Scientist: The target is a Crp/Fnr family transcriptional regulator from Bacteroidota: MVDPLEAYIRARISPNDTQLTDVLSAFVTRKVRRGEMLLQAGEVCQYCYFVAKGCIQVFVSTNGGTETSRDFVFENNWLTDIYGFANQQASQEFFRAVEPTVVRAIHRDQFGRMQQQVPQFEQIYRQILEQSYATTVYRVNTFMALDALDRVRWLMQHQPRILSRLSNKLVASYLGISPETLSRLKARL

The starting minibinder is: MKEIKSKKDFLEFAKENGFDLEEVLKKNKFGFTQEEAEKLVRLFKEVDDTKQLVKIHKFLKEIVFS

Colleague: All structures and binding outcomes here are computed predictions, with no measurements behind them.

Scientist: What does p.Ala37Ser do? In the binder's third helix, Ala37 rests against target Tyr138.

Colleague: It is predicted to be neutral. Serine keeps that contact and adds a hydrogen bond to target Asn141, which may only repay the cost of taking its hydroxyl out of water. The starting design remains the running best.

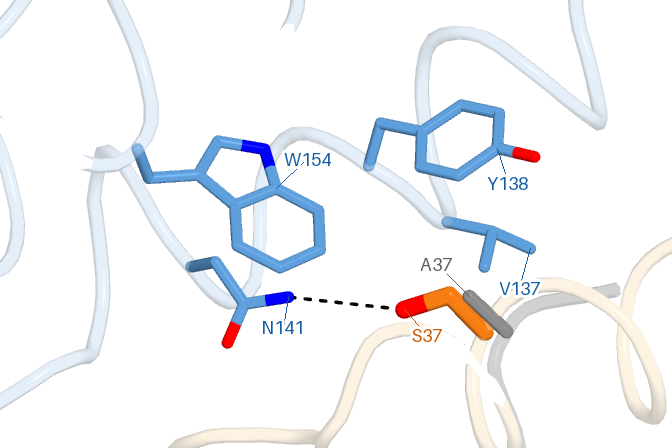
The change p.Ala37Ser, with the old side chain gray, the new one orange, and target Val137, Tyr138, Asn141 and Trp154 blue. Each close-up shows one of several predicted models, with close polar atoms joined by dashes; only those that persist from model to model count as bonds in the text.

Scientist: And p.Phe65Met? This fourth-helix ring lies against target Arg70, Arg139 and Phe143.

Colleague: The prediction is deleterious, so phenylalanine stays. Methionine only grazes target Arg70, Thr136 and Val140. A flexible chain probably cannot replace the broad face that a ring offers to arginines and another aromatic.

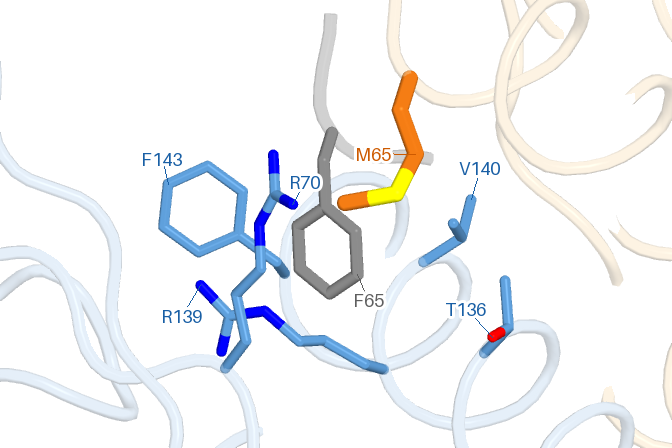
The change p.Phe65Met beside target Arg70, Arg139 and Phe143.

Scientist: Suppose p.Lys58His comes with p.Val64Leu. In the binder's fourth helix, Lys58 touches target Tyr83, and Val64 meets target Thr136, Arg139 and Met144.

Colleague: That candidate is predicted to be neutral and is not kept. Histidine still touches target Tyr83, while leucine settles against target Thr136 and Val140. Both sites seem to tolerate modest changes, though opposing effects could cancel.

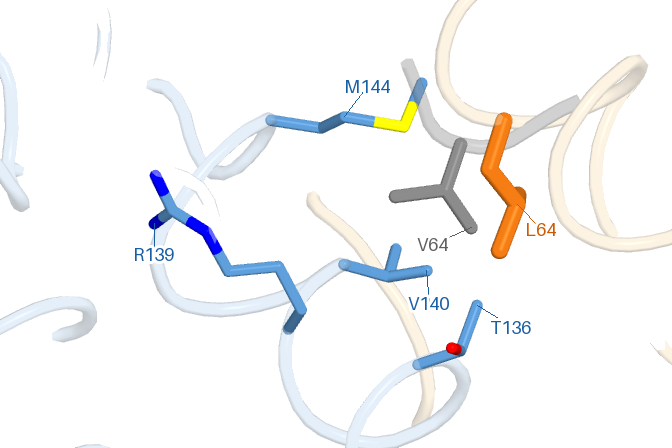
The change p.Val64Leu among target Thr136, Arg139, Val140 and Met144.

Scientist: What about p.Leu25Val with p.Glu38Ile? The second-helix leucine contacts target Met144, and the third-helix glutamate just brushes target Tyr138.

Colleague: Together they are predicted to be strongly deleterious. Neither new residue holds a steady target contact, and binder Leu40 and His57 each lose a hydrogen bond to the target. Valine and isoleucine branch close to the backbone and may suit these helices less well, but their effects cannot be separated.

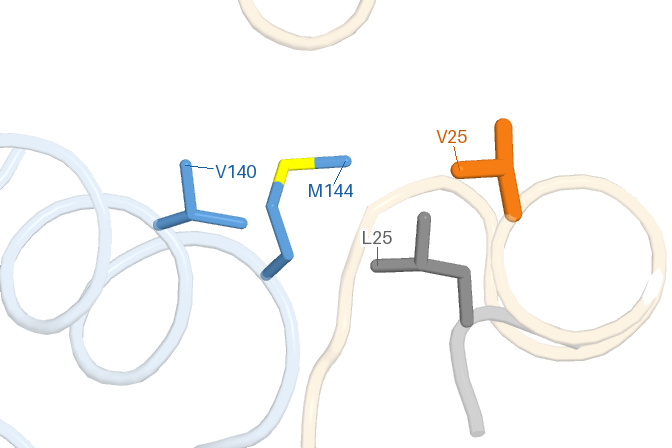
The change p.Leu25Val near target Val140 and Met144.

Scientist: How does p.Lys29Gly fare with p.Val64Phe? The loop lysine skims target Ala145 and Leu146, while the valine sits against target Thr136, Arg139 and Met144.

Colleague: This pair is predicted to be deleterious and is dropped. Phenylalanine trades the valine's partners for target Val140. The ring may be too bulky for the original niche, or glycine may loosen the loop.

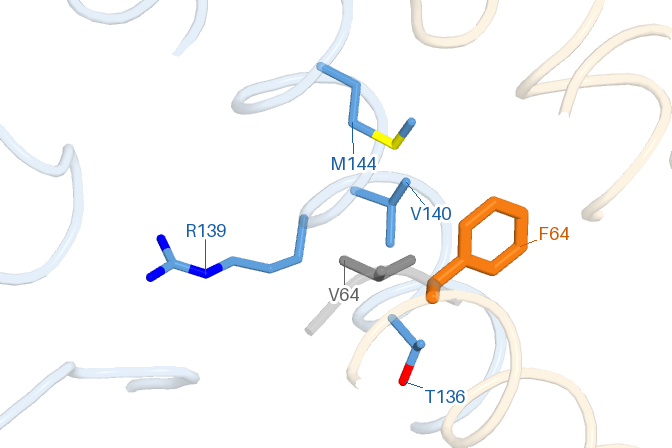
The change p.Val64Phe with target Thr136, Arg139, Val140 and Met144.

Scientist: Take p.Phe44His, in the third helix. The phenylalanine lies against target Leu129, Glu130 and Tyr133.

Colleague: It is predicted to be beneficial, and this candidate becomes the running best. Histidine keeps the same partners. Elsewhere, binder Phe30 gains contact with target Leu146, while binder Lys45 loses its hold on target Arg126 and Glu130. A smaller, polar ring plausibly suits a site bordered by a glutamate while still offering a flat surface to the tyrosine.

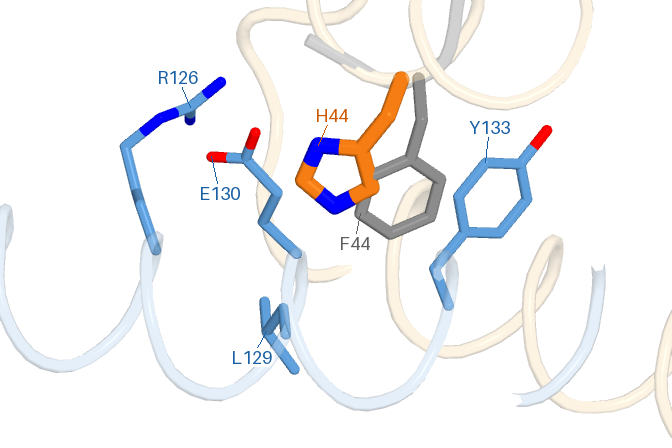
The change p.Phe44His beside target Arg126, Leu129, Glu130 and Tyr133.

Scientist: On that background, what of p.Leu53Lys and p.Ile56Met? Both are in the fourth helix, where the leucine touches target Leu129 and the isoleucine target Tyr133.

Colleague: The combination is predicted to be beneficial, so both join His44 in the running best. Lysine keeps contact with target Leu129 and forms a salt bridge to target Glu130, despite the like charge of target Arg126 nearby. Methionine hardly reaches the tyrosine. Lysine's hydrocarbon stem and charged tip seem well matched to this mixed surface, although neither change is tested alone.

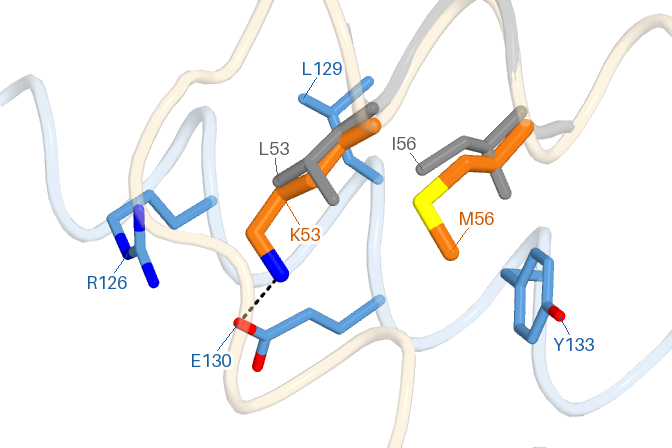
The changes p.Leu53Lys and p.Ile56Met with target Arg126, Leu129, Glu130 and Tyr133.

Scientist: What happens with p.Phe30Gly? This loop residue now leans on target Met144 and Leu146, and its backbone hydrogen-bonds to that of target Ala145.

Colleague: The predicted effect is neutral, and the running best stands. Glycine makes only glancing contact with target Val140, Met144 and Ala145. The contacts do not explain why losing the ring costs so little.

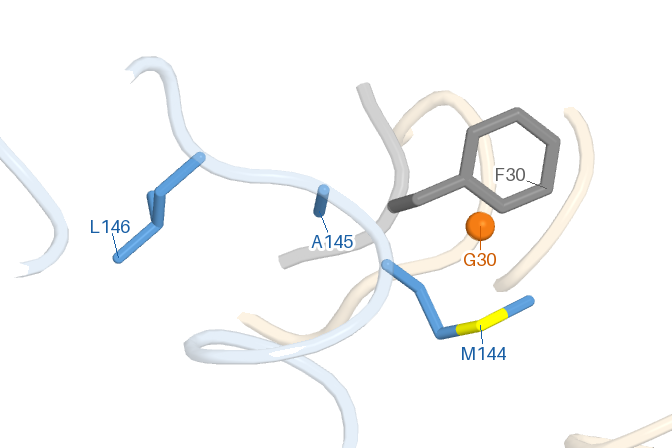
The change p.Phe30Gly near target Met144, Ala145 and Leu146.

Scientist: Consider p.Lys53Arg with p.Val64Phe. The lysine touches target Leu129 and pairs with Glu130; the valine now meets target Arg139, Phe143 and Met144.

Colleague: They are predicted to be deleterious. Arginine preserves the salt bridge, but phenylalanine again shifts to target Val140, and neighbouring binder Phe65 loses target Phe143. Both candidates carrying Phe64 fare worse, which suggests crowding, though each has a second change.

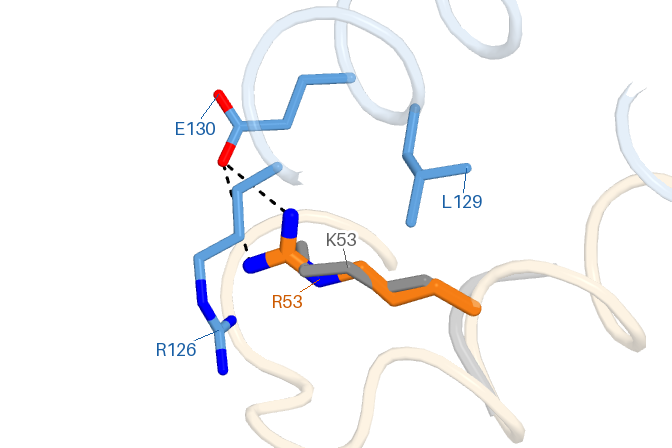
The change p.Lys53Arg beside target Arg126, Leu129 and Glu130.

Scientist: And p.Val41Ala with p.Lys53Ile? The third-helix valine nestles against target Ala134 and Val137, and the lysine bridges to target Glu130.

Colleague: Here the prediction is strongly deleterious. Alanine keeps the valine's partners, and isoleucine touches target Leu129, but the salt bridge disappears and binder Phe32 loses target Val137. The missing charge and thinner hydrophobic packing could both contribute.

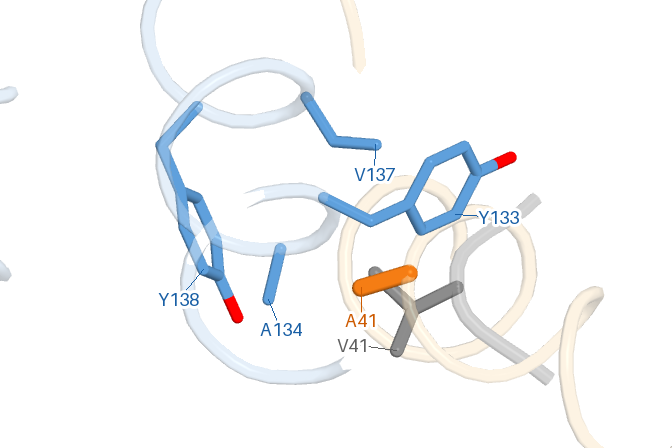
The change p.Val41Ala among target Tyr133, Ala134, Val137 and Tyr138.

Scientist: What does p.Phe32Tyr do? This loop phenylalanine covers target Val137 and Val140, with a backbone hydrogen bond to target Asn141.

Colleague: It is predicted to be deleterious. Tyrosine retains all of that and adds a hydrogen bond to the backbone of target Val137, so the contacts alone give no explanation. Burying the hydroxyl may cost more than the bond returns.

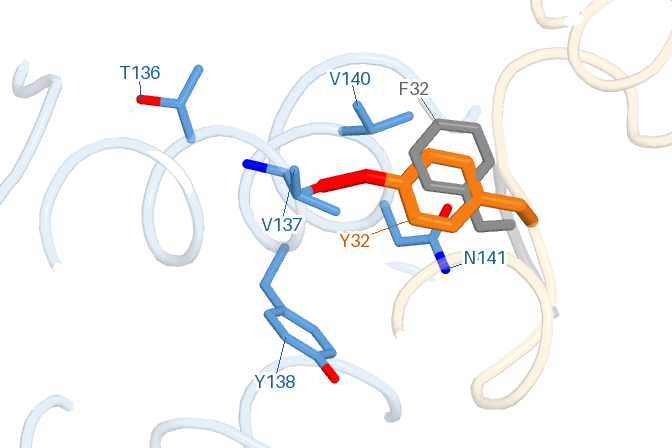
The change p.Phe32Tyr with target Val137, Val140 and Asn141.

Scientist: How about p.Val41Trp with p.Lys61Asn? The valine contacts target Ala134 and Val137; the fourth-helix lysine forms a salt bridge with target Glu93, close to target Arg70.

Colleague: The pair is predicted to be strongly deleterious. No reliable bound arrangement emerges, so the new contacts are unknown. Tryptophan might overfill the valine's space, and asparagine lacks the charge for a salt bridge.

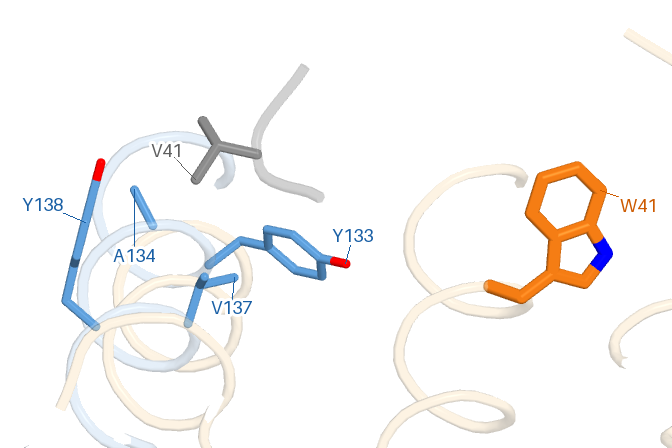
The change p.Val41Trp, laid onto the earlier design's pose, with target Tyr133, Ala134, Val137 and Tyr138.

Scientist: In the first helix, what about p.Phe10Met? The ring only grazes target Tyr133.

Colleague: That change is predicted to be deleterious. Methionine makes fuller contact with the tyrosine, so the interface does not account for it. Perhaps the phenylalanine supports the binder's own fold.

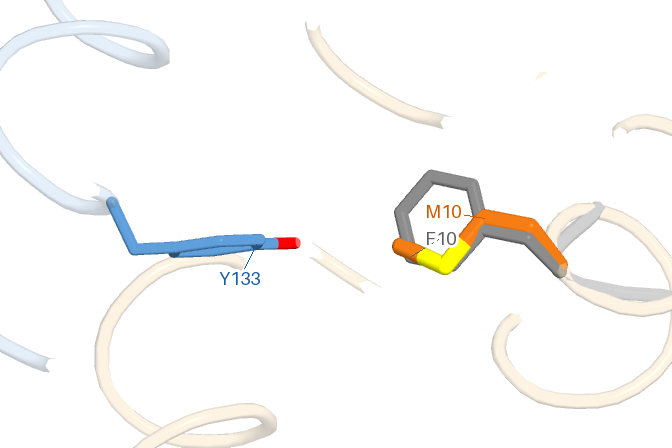
The change p.Phe10Met beside target Tyr133.

Scientist: And p.Lys58Arg, where the lysine lies along target Tyr83?

Colleague: Neutral is the prediction, so lysine stays. Arginine keeps the contact and adds a hydrogen bond to that tyrosine, which may be worth little in competition with water.

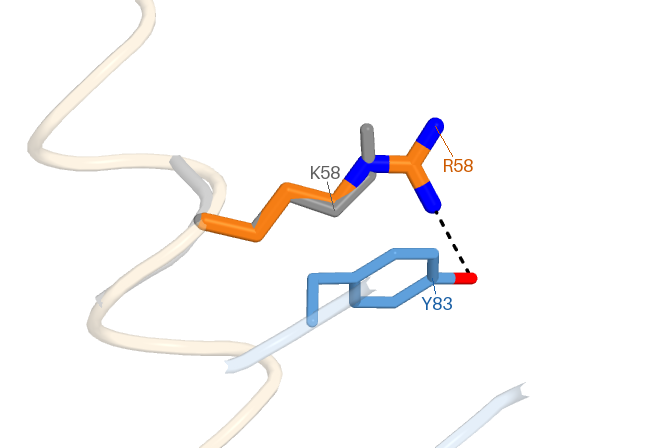
The change p.Lys58Arg beside target Tyr83.

Scientist: What follows from p.Phe32Gly? The phenylalanine rests on target Val137 and Val140 and bonds through its backbone to target Asn141.

Colleague: It is predicted to be deleterious. Glycine scarcely reaches the asparagine, and new contacts from binder Phe19 and Leu21 to target Val140 apparently fail to compensate. Taken with the tyrosine result, this suggests a preference for a wholly nonpolar ring.

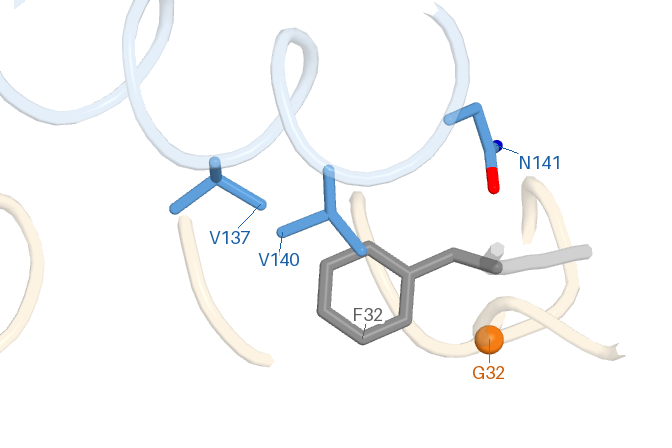
The change p.Phe32Gly near target Val137, Val140 and Asn141.

Scientist: What of p.Lys53Gln with p.His57Phe? The lysine pairs with target Glu130. The fourth-helix histidine sits among target Ile82, Ser132, Tyr133 and Thr136, hydrogen-bonding to the threonine and the serine's backbone.

Colleague: This candidate is predicted to be deleterious. Glutamine keeps target Leu129 without the salt bridge. Phenylalanine still touches target Ile82, Ser132 and Tyr133, but its ring cannot make the histidine's hydrogen bonds. Either polar loss could be responsible.

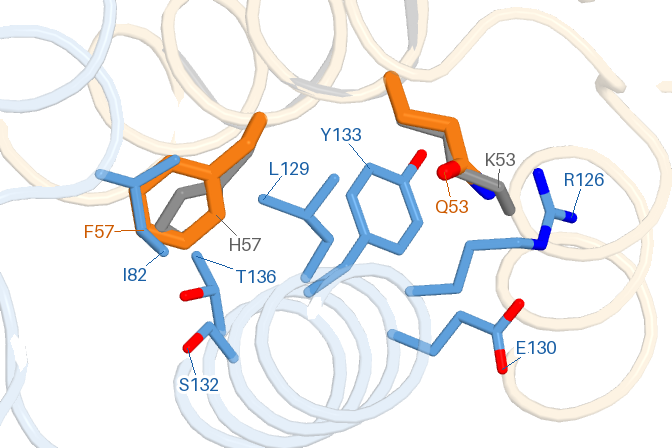
The changes p.His57Phe and p.Lys53Gln with target Ile82, Leu129, Glu130, Ser132, Tyr133 and Thr136.

Scientist: Which design is best overall?

Colleague: The one carrying p.Phe44His, p.Leu53Lys and p.Ile56Met. It is predicted to bind better than the start, with a confidently modelled interface. Its sequence is: MKEIKSKKDFLEFAKENGFDLEEVLKKNKFGFTQEEAEKLVRLHKEVDDTKQKVKMHKFLKEIVFS

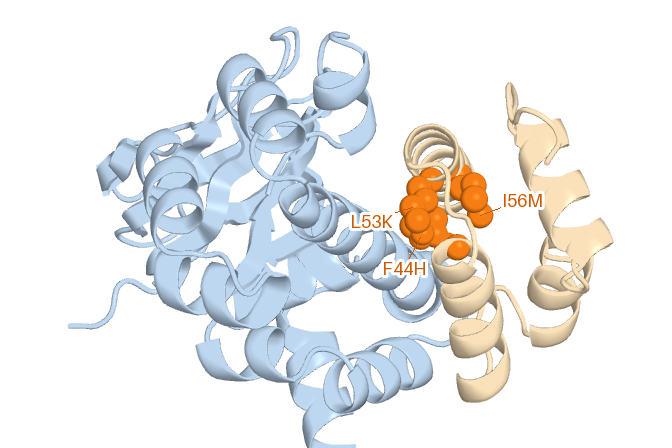
The whole final complex, with the target pale blue, the binder pale orange, and side chains that differ from the start as orange spheres.

Scientist: So what does this target want from a binder?

Colleague: The predictions favor nonpolar coverage of its helical surface around Ala134, Val137 and Val140, supplied by binder Phe32, Leu40, Val41 and Leu60. Binder Val54 fits among target Ile82, Tyr83 and Leu129, and aromatic binder Phe65 faces target Arg70, Arg139 and Phe143.

Near target Glu130, they favor a polar ring at binder position 44. Paired changes also point, less firmly, to lysine at binder 53, a hydrogen-bonding histidine at 57, lysine at 61 for target Glu93, and moderate aliphatic side chains at 41 and 64.

In the binder, they argue against replacing Phe10, Phe32 or Phe65 and, more tentatively, against large rings at 41 or 64 and valine at 25 combined with isoleucine at 38. An extra hydrogen bond is not enough in itself: those added at binder positions 32, 37 and 58 bring no predicted gain.